The target is a YbjN domain-containing protein from Cellulomonas.

Target sequence: MGFFTKPDAAGAAAGPEPLSHERITAVLDARDMKYGVDDDGDIGGYWDGHLFYFFRIGGQQEYLQVRGRWNRKVGLDQYARVVDLVNTWNSEKLWPKGYVRAEDDVVGVYAEHTVDYEHGVTDQQIDLHLACGITTALSLFEQLDEAYPAEAALAKAEYESE

Starting binder: RRRFSRDTLQFMALFFESMLAAAAGPDDPEFDELRRAIREAFDKLFKELDDDDDDDDDAVDASWRELMALFGEFQDLAARRR

Predicted starting complex, target first:
């Protein structure tokens, strides 16, 4: 029996299929996106200097999560302001959901778009999920860059010199 | 040198067109005005990236900020209209 379709002798209609590593990379490949696979097998890449991952999570790896991390370096004395900016974003925007962590001596900001595909997913849904997660994360991060223009300029200069 | 790729912008344009088609009705003037502004901002940014004769990073940065602000407005409007 087909995994997420019930094929019959007359030919099964294409429908939602299980989420998989290869289906995520196929979408990225079709769009000529630059990405890599790390030693843990996680798919990731850089957009505007920000590191993005495309995780499969859950006991059956059925949740797709696009996660970006804001790469500008802002000191922990700014933690409360960054929390306020991200919380305001979350209250006003549909995507992504952001959160803030104290990480050693800098403020970490993450943007996530996570969906449960336990009932399967189409290639078009994966394509839209990746586009939404990246695009809306970049929009949040640009708002943060405008709040911290010196730190953004430094990070952009470093990224562009690589 | 690698801040924005043409492929990334096309990916973002795909998202915009898909979400706008899902969110707005055909006779919503506020969405129509925003749709035009976003399409114009994309066109401007694509042209600035395609200009091999003049690598004006300030113009690309300004166009990018404009596009990101318009996306913010789109999300705000969509949230209010649901």

Nothing here has been assayed, and all structures and effects on binding are model predictions.

## Mutant 1

Carrying Phe11Ile + Met12Leu + Ser18Asn + Glu40Ala, the binder is predicted to be severely impaired relative to the starting design, which remains the current lead. In the lead, Phe11 nestles among target Arg31, Met33, Leu130, Ala131 and Ile134, and Met12 rests on target Thr135. The other edited residues make little or no contact. A smaller side chain at position 11 may underfill this largely nonpolar patch, but the mutant has no reliable pose and no edit is isolated.

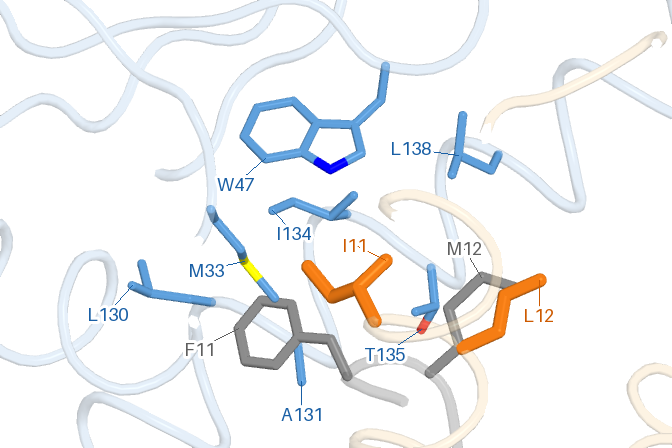
Phe11Ile + Met12Leu, with old side chains gray, new ones orange, and target residues including Met33, Ile134 and Thr135 blue. Each close-up shows one of several predicted models, with close polar atoms joined by dashes; some don't hold up in repeat predictions, and the text doesn't count them.

## Mutant 2

The Phe71Arg variant has far lower predicted affinity than the current lead and is dropped. Phe71, on the binder's third helix, lies against target Thr135, whereas the arginine version cannot be placed with confidence. Since this is the only edit, the loss belongs to this position, probably because a charge is costly to bury where a nonpolar ring fits.

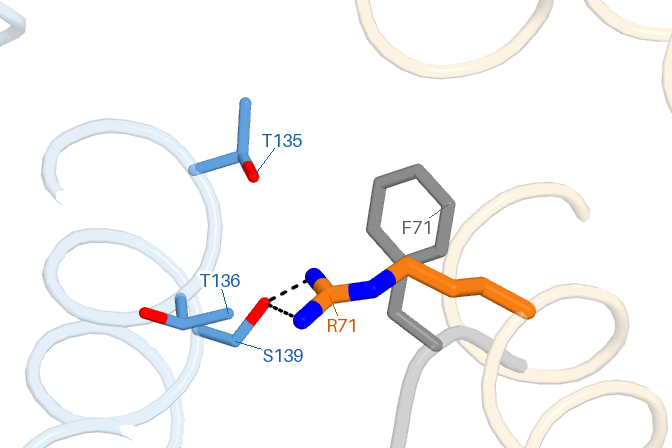
Phe71Arg beside target Thr135, Thr136 and Ser139.

## Mutant 3

After Phe11Tyr + Phe15Met + Arg65Glu, the binder is expected to hold the target far more loosely than the current lead does. The lead's Phe15 sits amid target Trp95, Ala131, Cys132, Thr135 and Thr136, while its Arg65 lies along target Glu142 and Glu146. No dependable pose emerges. A buried hydroxyl at 11, a missing ring at 15 and acid facing acid at 65 are all plausible causes, and none of the edits is kept.

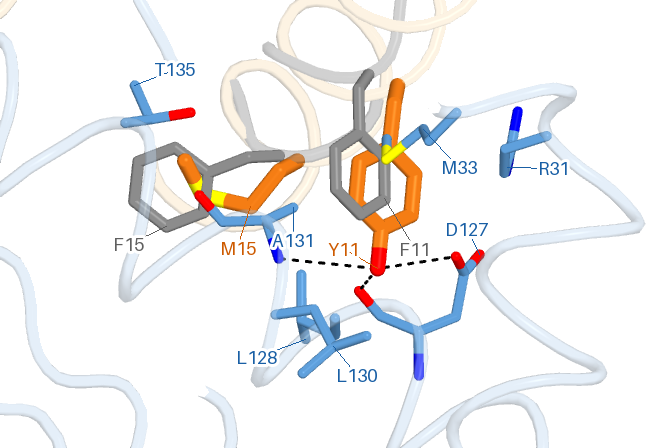
Phe11Tyr + Phe15Met near target Arg31, Met33, Ala131 and Thr135.

## Mutant 4

With Met68Gln, predicted binding goes down, so the current lead stands. Met68, on the binder's third helix, contacts target Leu138, Ser139 and Glu142. Glutamine hydrogen bonds to Ser139 but lets go of Leu138, and binder Arg65 loses touch with Glu142. The polar amide seems a poor exchange for nonpolar contact with the target leucine.

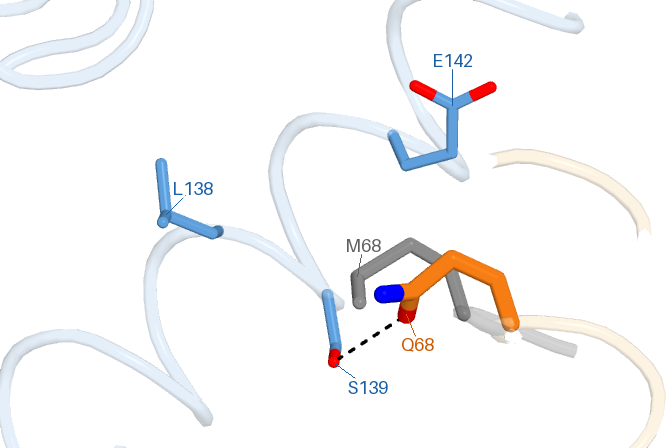
Met68Gln against target Leu138, Ser139 and Glu142.

## Mutant 5

In the predictions, Asp7Ser appears to be neutral, and it is not carried forward. Asp7, on the binder's first helix, sits near the like-charged target Asp32. Serine removes that pairing but only grazes target Arg31, Asp32 and Met33, suggesting that relief of this repulsion is worth little by itself.

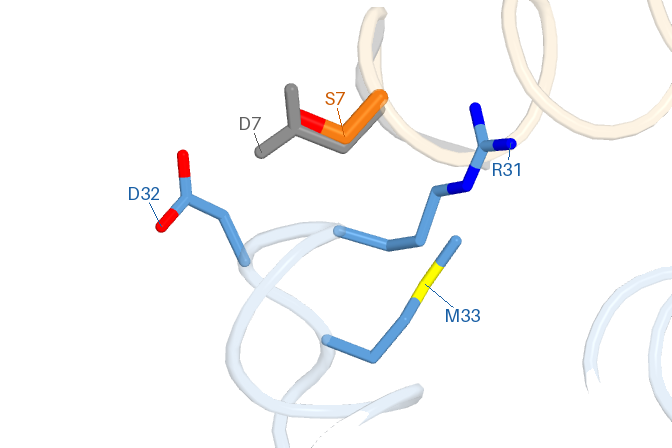
Asp7Ser beside target Arg31, Asp32 and Met33.

## Mutant 6

Engineered into the current lead, Arg2Leu + Asp7Met + Met12Ile + Phe15Leu greatly loosens modelled binding and is discarded. The model finds no trustworthy arrangement for the complex. Binder Arg2 only brushes target Tyr159, and position 7 has already tolerated serine, so suspicion falls on binder Met12 and Phe15. Both cover target Thr135, where branched aliphatic replacements may fit poorly.

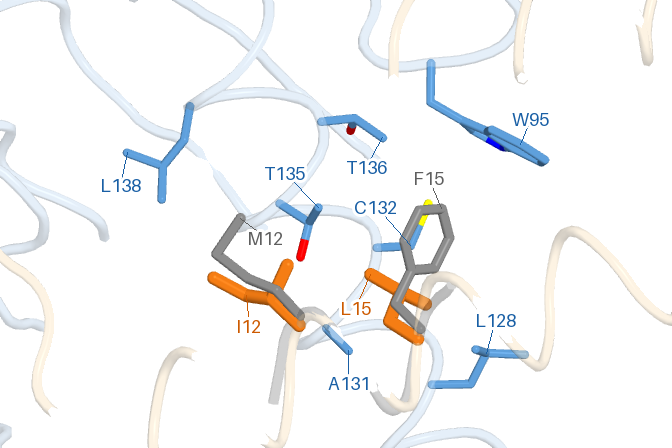
Phe15Leu + Met12Ile laid onto the earlier design's pose, with target Trp95, Cys132 and Thr135.

## Mutant 7

Carrying Leu14Met + Gln75Val + Asp76Asn, the binder is heavily impaired in computed binding, and the current lead stays. The lead's Gln75 hydrogen bonds to the backbone of target Leu94 and Trp95, its Asp76 forms a salt bridge with target Lys93, and its Leu14 is peripheral. Valine's side chain cannot make those hydrogen bonds, which may release this target loop, though there is no credible pose to check.

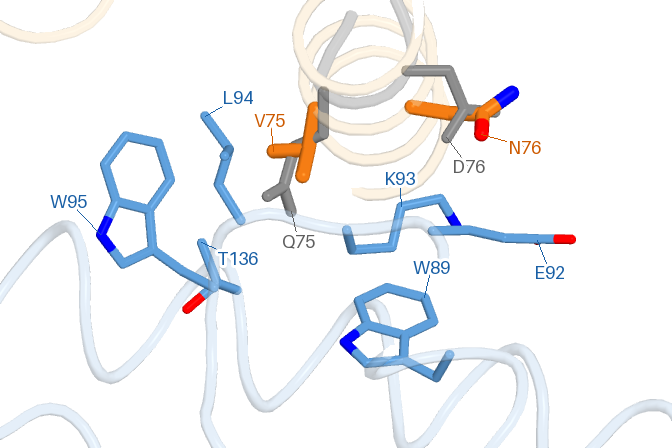
Gln75Val + Asp76Asn by target Glu92, Lys93, Leu94 and Trp95.

## Mutant 8

For Arg1Trp + Arg3Ala + Met12Arg + Leu14Val, predicted affinity is far below that of the current lead, and the set is dropped. Arg3, in the binder's N-terminal loop, makes salt bridges with target Asp48 and Glu142 that alanine cannot supply. Met12Arg also brings a charge to the surface around target Thr135. Either could explain why the mutant does not dock convincingly.

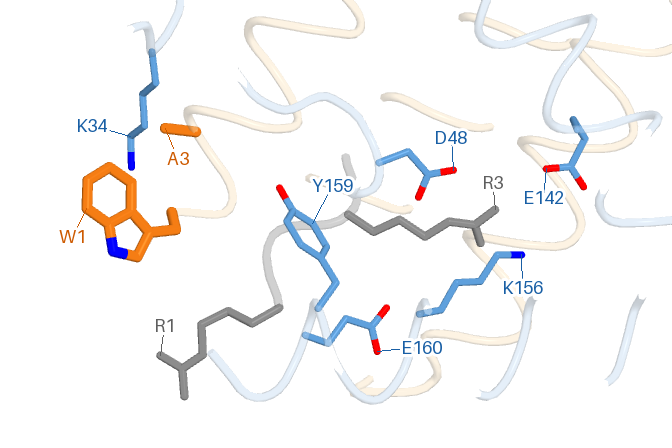
Arg3Ala + Arg1Trp overlaid on the earlier design's pose, with target Asp48, Glu142 and Glu160.

## Mutant 9

After Arg2Tyr + Arg65Phe, the modelled grip on the target is much looser than the current lead's, and neither edit is retained. The mutant's placement is uncertain. Because binder Arg2 hardly engages the target, the likelier cause is position 65, where an aromatic ring replaces a positive side chain facing target Glu142 and Glu146.

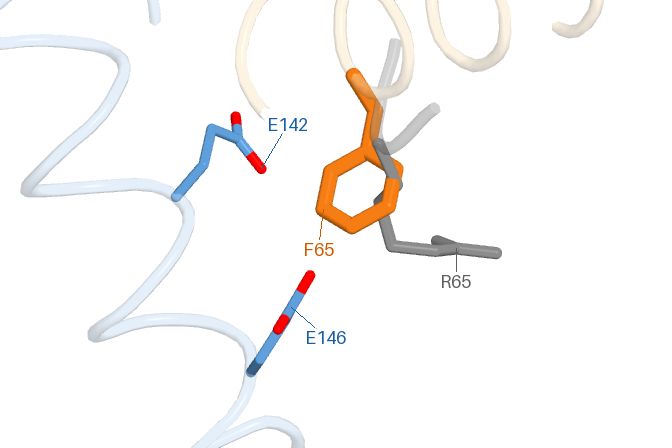
Arg65Phe opposite target Glu142 and Glu146.

## Mutant 10

With Arg3Ile + Phe11Gln + Leu14Thr + Gln75Leu, expected binding falls steeply, leaving the current lead in place. The edits put nonpolar residues at binder positions 3 and 75, which make polar bonds, and an amide at 11, which faces target Met33 and Ile134. Each looks mismatched, but with the pose unresolved and the edits combined, their shares are unknown.

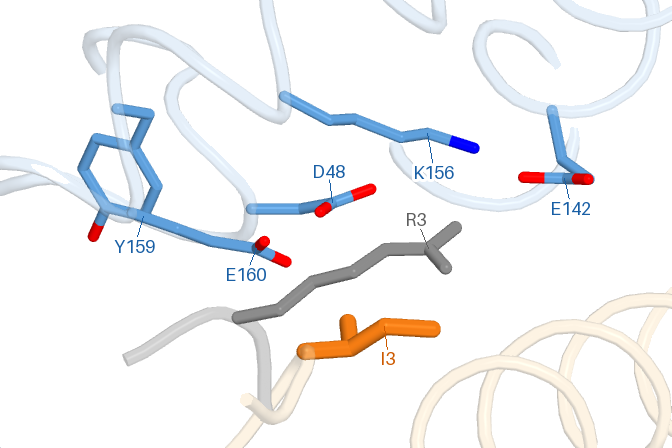
Arg3Ile set on the earlier design's pose, near target Asp48, Glu142 and Lys156.

## Mutant 11

According to the model, Met68Leu appears to boost binding, and this mutant becomes the current lead. Leucine keeps methionine's contacts with target Leu138, Ser139 and Glu142, including the backbone hydrogen bond to Ser139. Unlike glutamine it is nonpolar, and it may fill the site with less flexibility than methionine.

Elsewhere, binder Arg1 gains a hydrogen bond to target Tyr159, binder Arg3 trades its salt bridge with target Glu142 for one with Glu160, and binder Trp64 loses its hydrogen bond to Glu142. The benefit may therefore not be purely local.

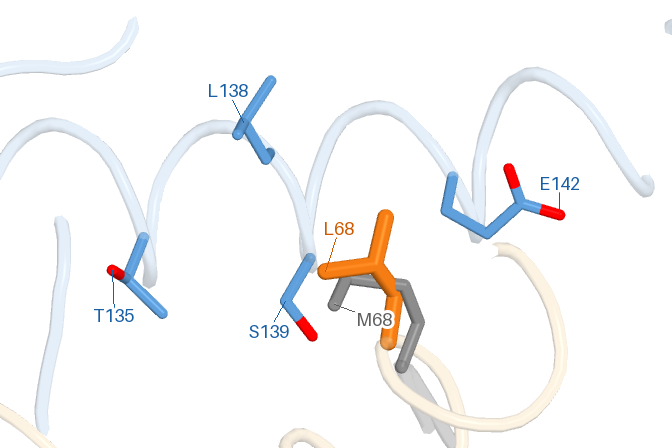
Met68Leu among target Thr135, Leu138, Ser139 and Glu142.

## Mutant 12

Built into the current lead, Asp76Ser leaves predicted binding about the same and is not adopted. Aspartate touches target Lys93 but lies close to the acidic Glu92. Serine avoids that repulsion and hydrogen bonds to Lys93, while binder Phe11 picks up target Asp127. Giving up a negative charge beside the lysine may offset these gains.

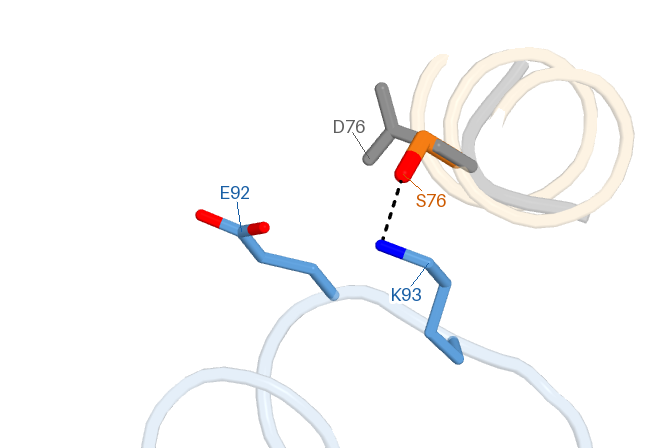
Asp76Ser next to target Glu92 and Lys93.

## Mutant 13

Carrying Phe11Leu + Val60Ile + Asp61Asn, the binder is predicted to be badly impaired relative to the current lead, which stays. Leu11 keeps target Arg31, Met33 and Ala131 but no longer reaches Leu130 or Ile134. Asp61Asn removes a salt bridge to target Lys156, and binder Arg1 slips off target Tyr159. Position 60 has no lasting contact either way. Lost packing and lost charge pairing could both contribute.

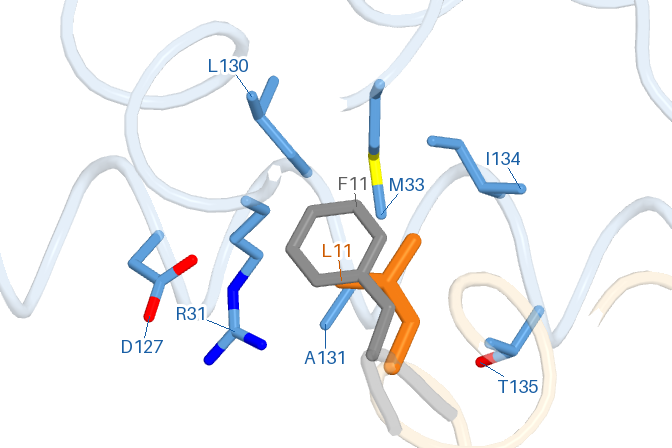
Phe11Leu with target Arg31, Met33, Leu130, Ala131 and Ile134.

## Mutant 14

The Arg1Lys + Arg3Glu + Thr8Ile + Phe11Lys variant shows much lower computed affinity than the current lead and is set aside. No pose is well supported, but the lead's contacts suggest reasons. Arg3Glu reverses a charge paired with target Asp48 and Glu160, Thr8Ile removes the hydroxyl of a residue hydrogen bonded to target Trp47, and Phe11Lys puts a charge into a mostly nonpolar patch.

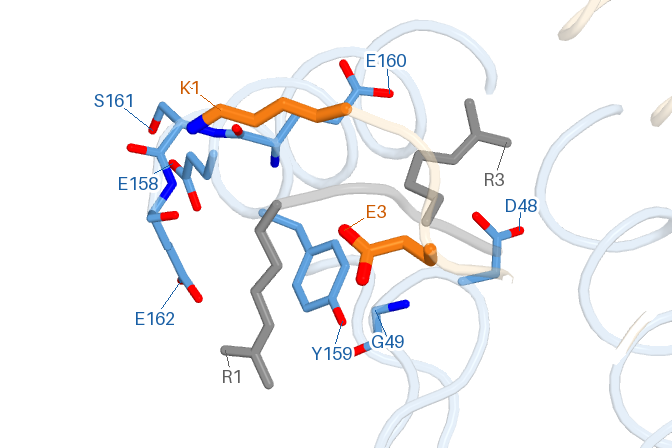
Arg3Glu + Arg1Lys placed on the earlier design's pose, with target Asp48, Tyr159, Glu160 and Glu162.

## Mutant 15

After Asp7Pro + Leu14Asp + Asp76Ser, the binder is expected to hold the target more tightly than the current lead does, and it takes over as lead. Pro7 rests against target Asp32 without the former charge conflict. Asp14 exchanges leucine's contact with target Asp127 for a salt bridge to target Arg31, and Ser76 hydrogen bonds to target Lys93. Since Asp76Ser alone is neutral, the proline, the new salt bridge or the combination probably supplies the gain.

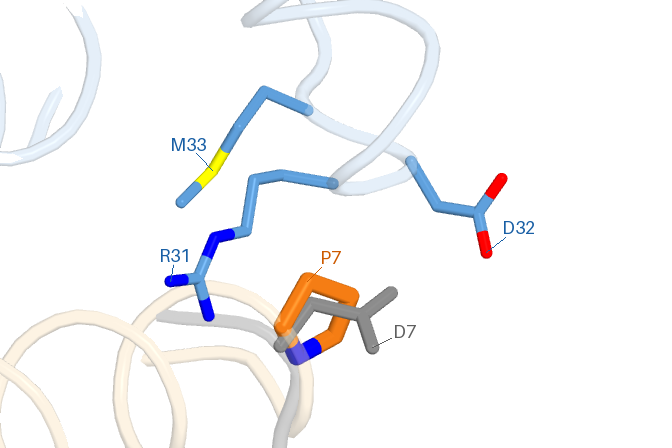
Asp7Pro alongside target Arg31, Asp32 and Met33.

## Mutant 16

With Ala23Leu + Trp64Tyr, predicted binding goes up, and both edits enter the current lead. Binder Ala23 makes no stable contact, whereas leucine reaches target Trp95 and extends the first helix's nonpolar footprint. Binder Trp64 hydrogen bonds to target Asp48 and leans on Leu138, but tyrosine only skims them. The contacts point to Leu23 as the source of the gain, although neither edit is tested alone.

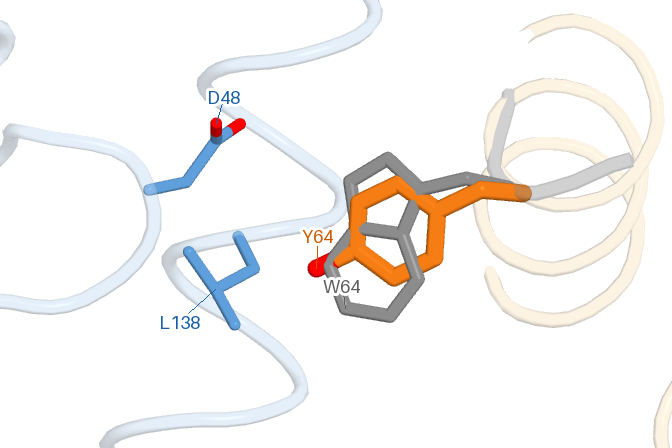
Trp64Tyr near target Asp48 and Leu138.

## Mutant 17

As modelled, Phe11Leu + Leu20Asp + Asp55Thr + Ala79Val appears to strengthen binding, and the mutant becomes the current lead. Val79 spreads across target Glu92, Lys93 and Leu94, where alanine meets only Leu94, and binder Leu23 now reaches that leucine too. Positions 20 and 55 stay clear of the interface.

Binder Leu11 gives up target Asp127 and Leu130 but, unlike in mutant 13, retains Ile134, while binder Pro7 adds contact with target Met33. Leucine at 11 is thus tolerated in this setting, where binder Asp61 is also intact, but the improvement may come from Val79.

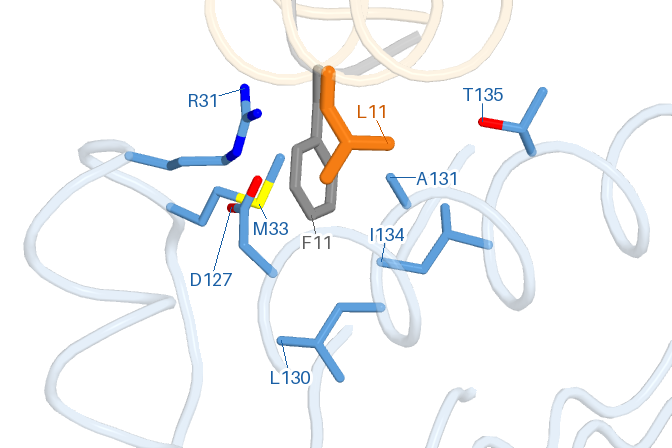
Phe11Leu amid target Arg31, Met33, Asp127, Ala131 and Ile134.

## Mutant 18

Introduced into the current lead, Arg1Ile + Arg3Phe + Gln75Arg sharply loosens predicted binding and is not kept. The binder's N-terminal loop forfeits its salt bridges to target Asp48, Glu142, Asp145 and Glu162. Binder Arg75 gains contact with target Trp89 and Thr136 but loses the hydrogen bond to the Leu94 backbone, and binder Met19 parts from target Trp95. Damage at either end of the interface could account for the drop.

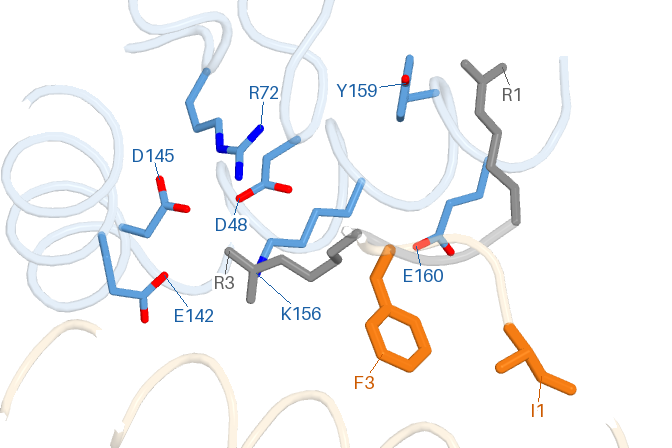
Arg3Phe + Arg1Ile with target Asp48, Glu142, Asp145 and Glu160.

## The best design

The best design is mutant 17, which is predicted to bind far better than the start. It carries Asp7Pro + Phe11Leu + Leu14Asp + Leu20Asp + Ala23Leu + Asp55Thr + Trp64Tyr + Met68Leu + Asp76Ser + Ala79Val, and its interface is modelled with confidence.

Final sequence: RRRFSRPTLQLMADFFESMDAALAGPDDPEFDELRRAIREAFDKLFKELDDDDDTDDDAVDASYRELLALFGEFQSLAVRRR

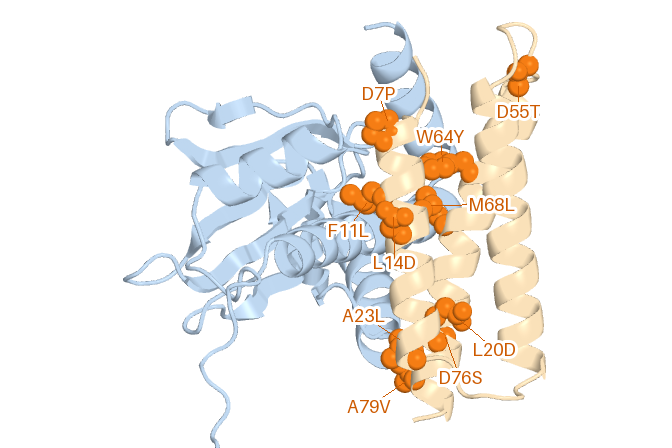
The whole final complex, with the target pale blue, the binder pale orange and side chains that differ from the start as orange spheres.

## What this target wants

The predictions favor a nonpolar core over the target helix that carries Ala131, Thr135 and Leu138. Binder Met12, Phe15, Leu68 and Phe71 provide it, with phenylalanine or, in a suitable context, leucine at 11. The cleanest evidence comes from single edits: at 68 leucine outperforms methionine while glutamine does worse, and arginine at 71 is very costly.

At the target loop from Glu92 to Trp95, the favored design keeps Gln75 for hydrogen bonds to the backbone and surrounds it with nonpolar Met19, Leu23 and Val79. Near target Arg31 and Asp32, it uses aspartate at 14 and proline at 7, with its Thr8 bonded to target Trp47. The target's acidic surface is met by arginines at binder positions 1, 3 and 65, and target Lys156 by binder Asp61. These preferences are less certain because they rest on combined edits.

The predictions argue against polar or charged side chains in the core, against replacing Phe15 or Gln75, and against nonpolar or acidic substitutes for the arginines that face target acids. They favor conserving those anchors while adding contacts around the rim.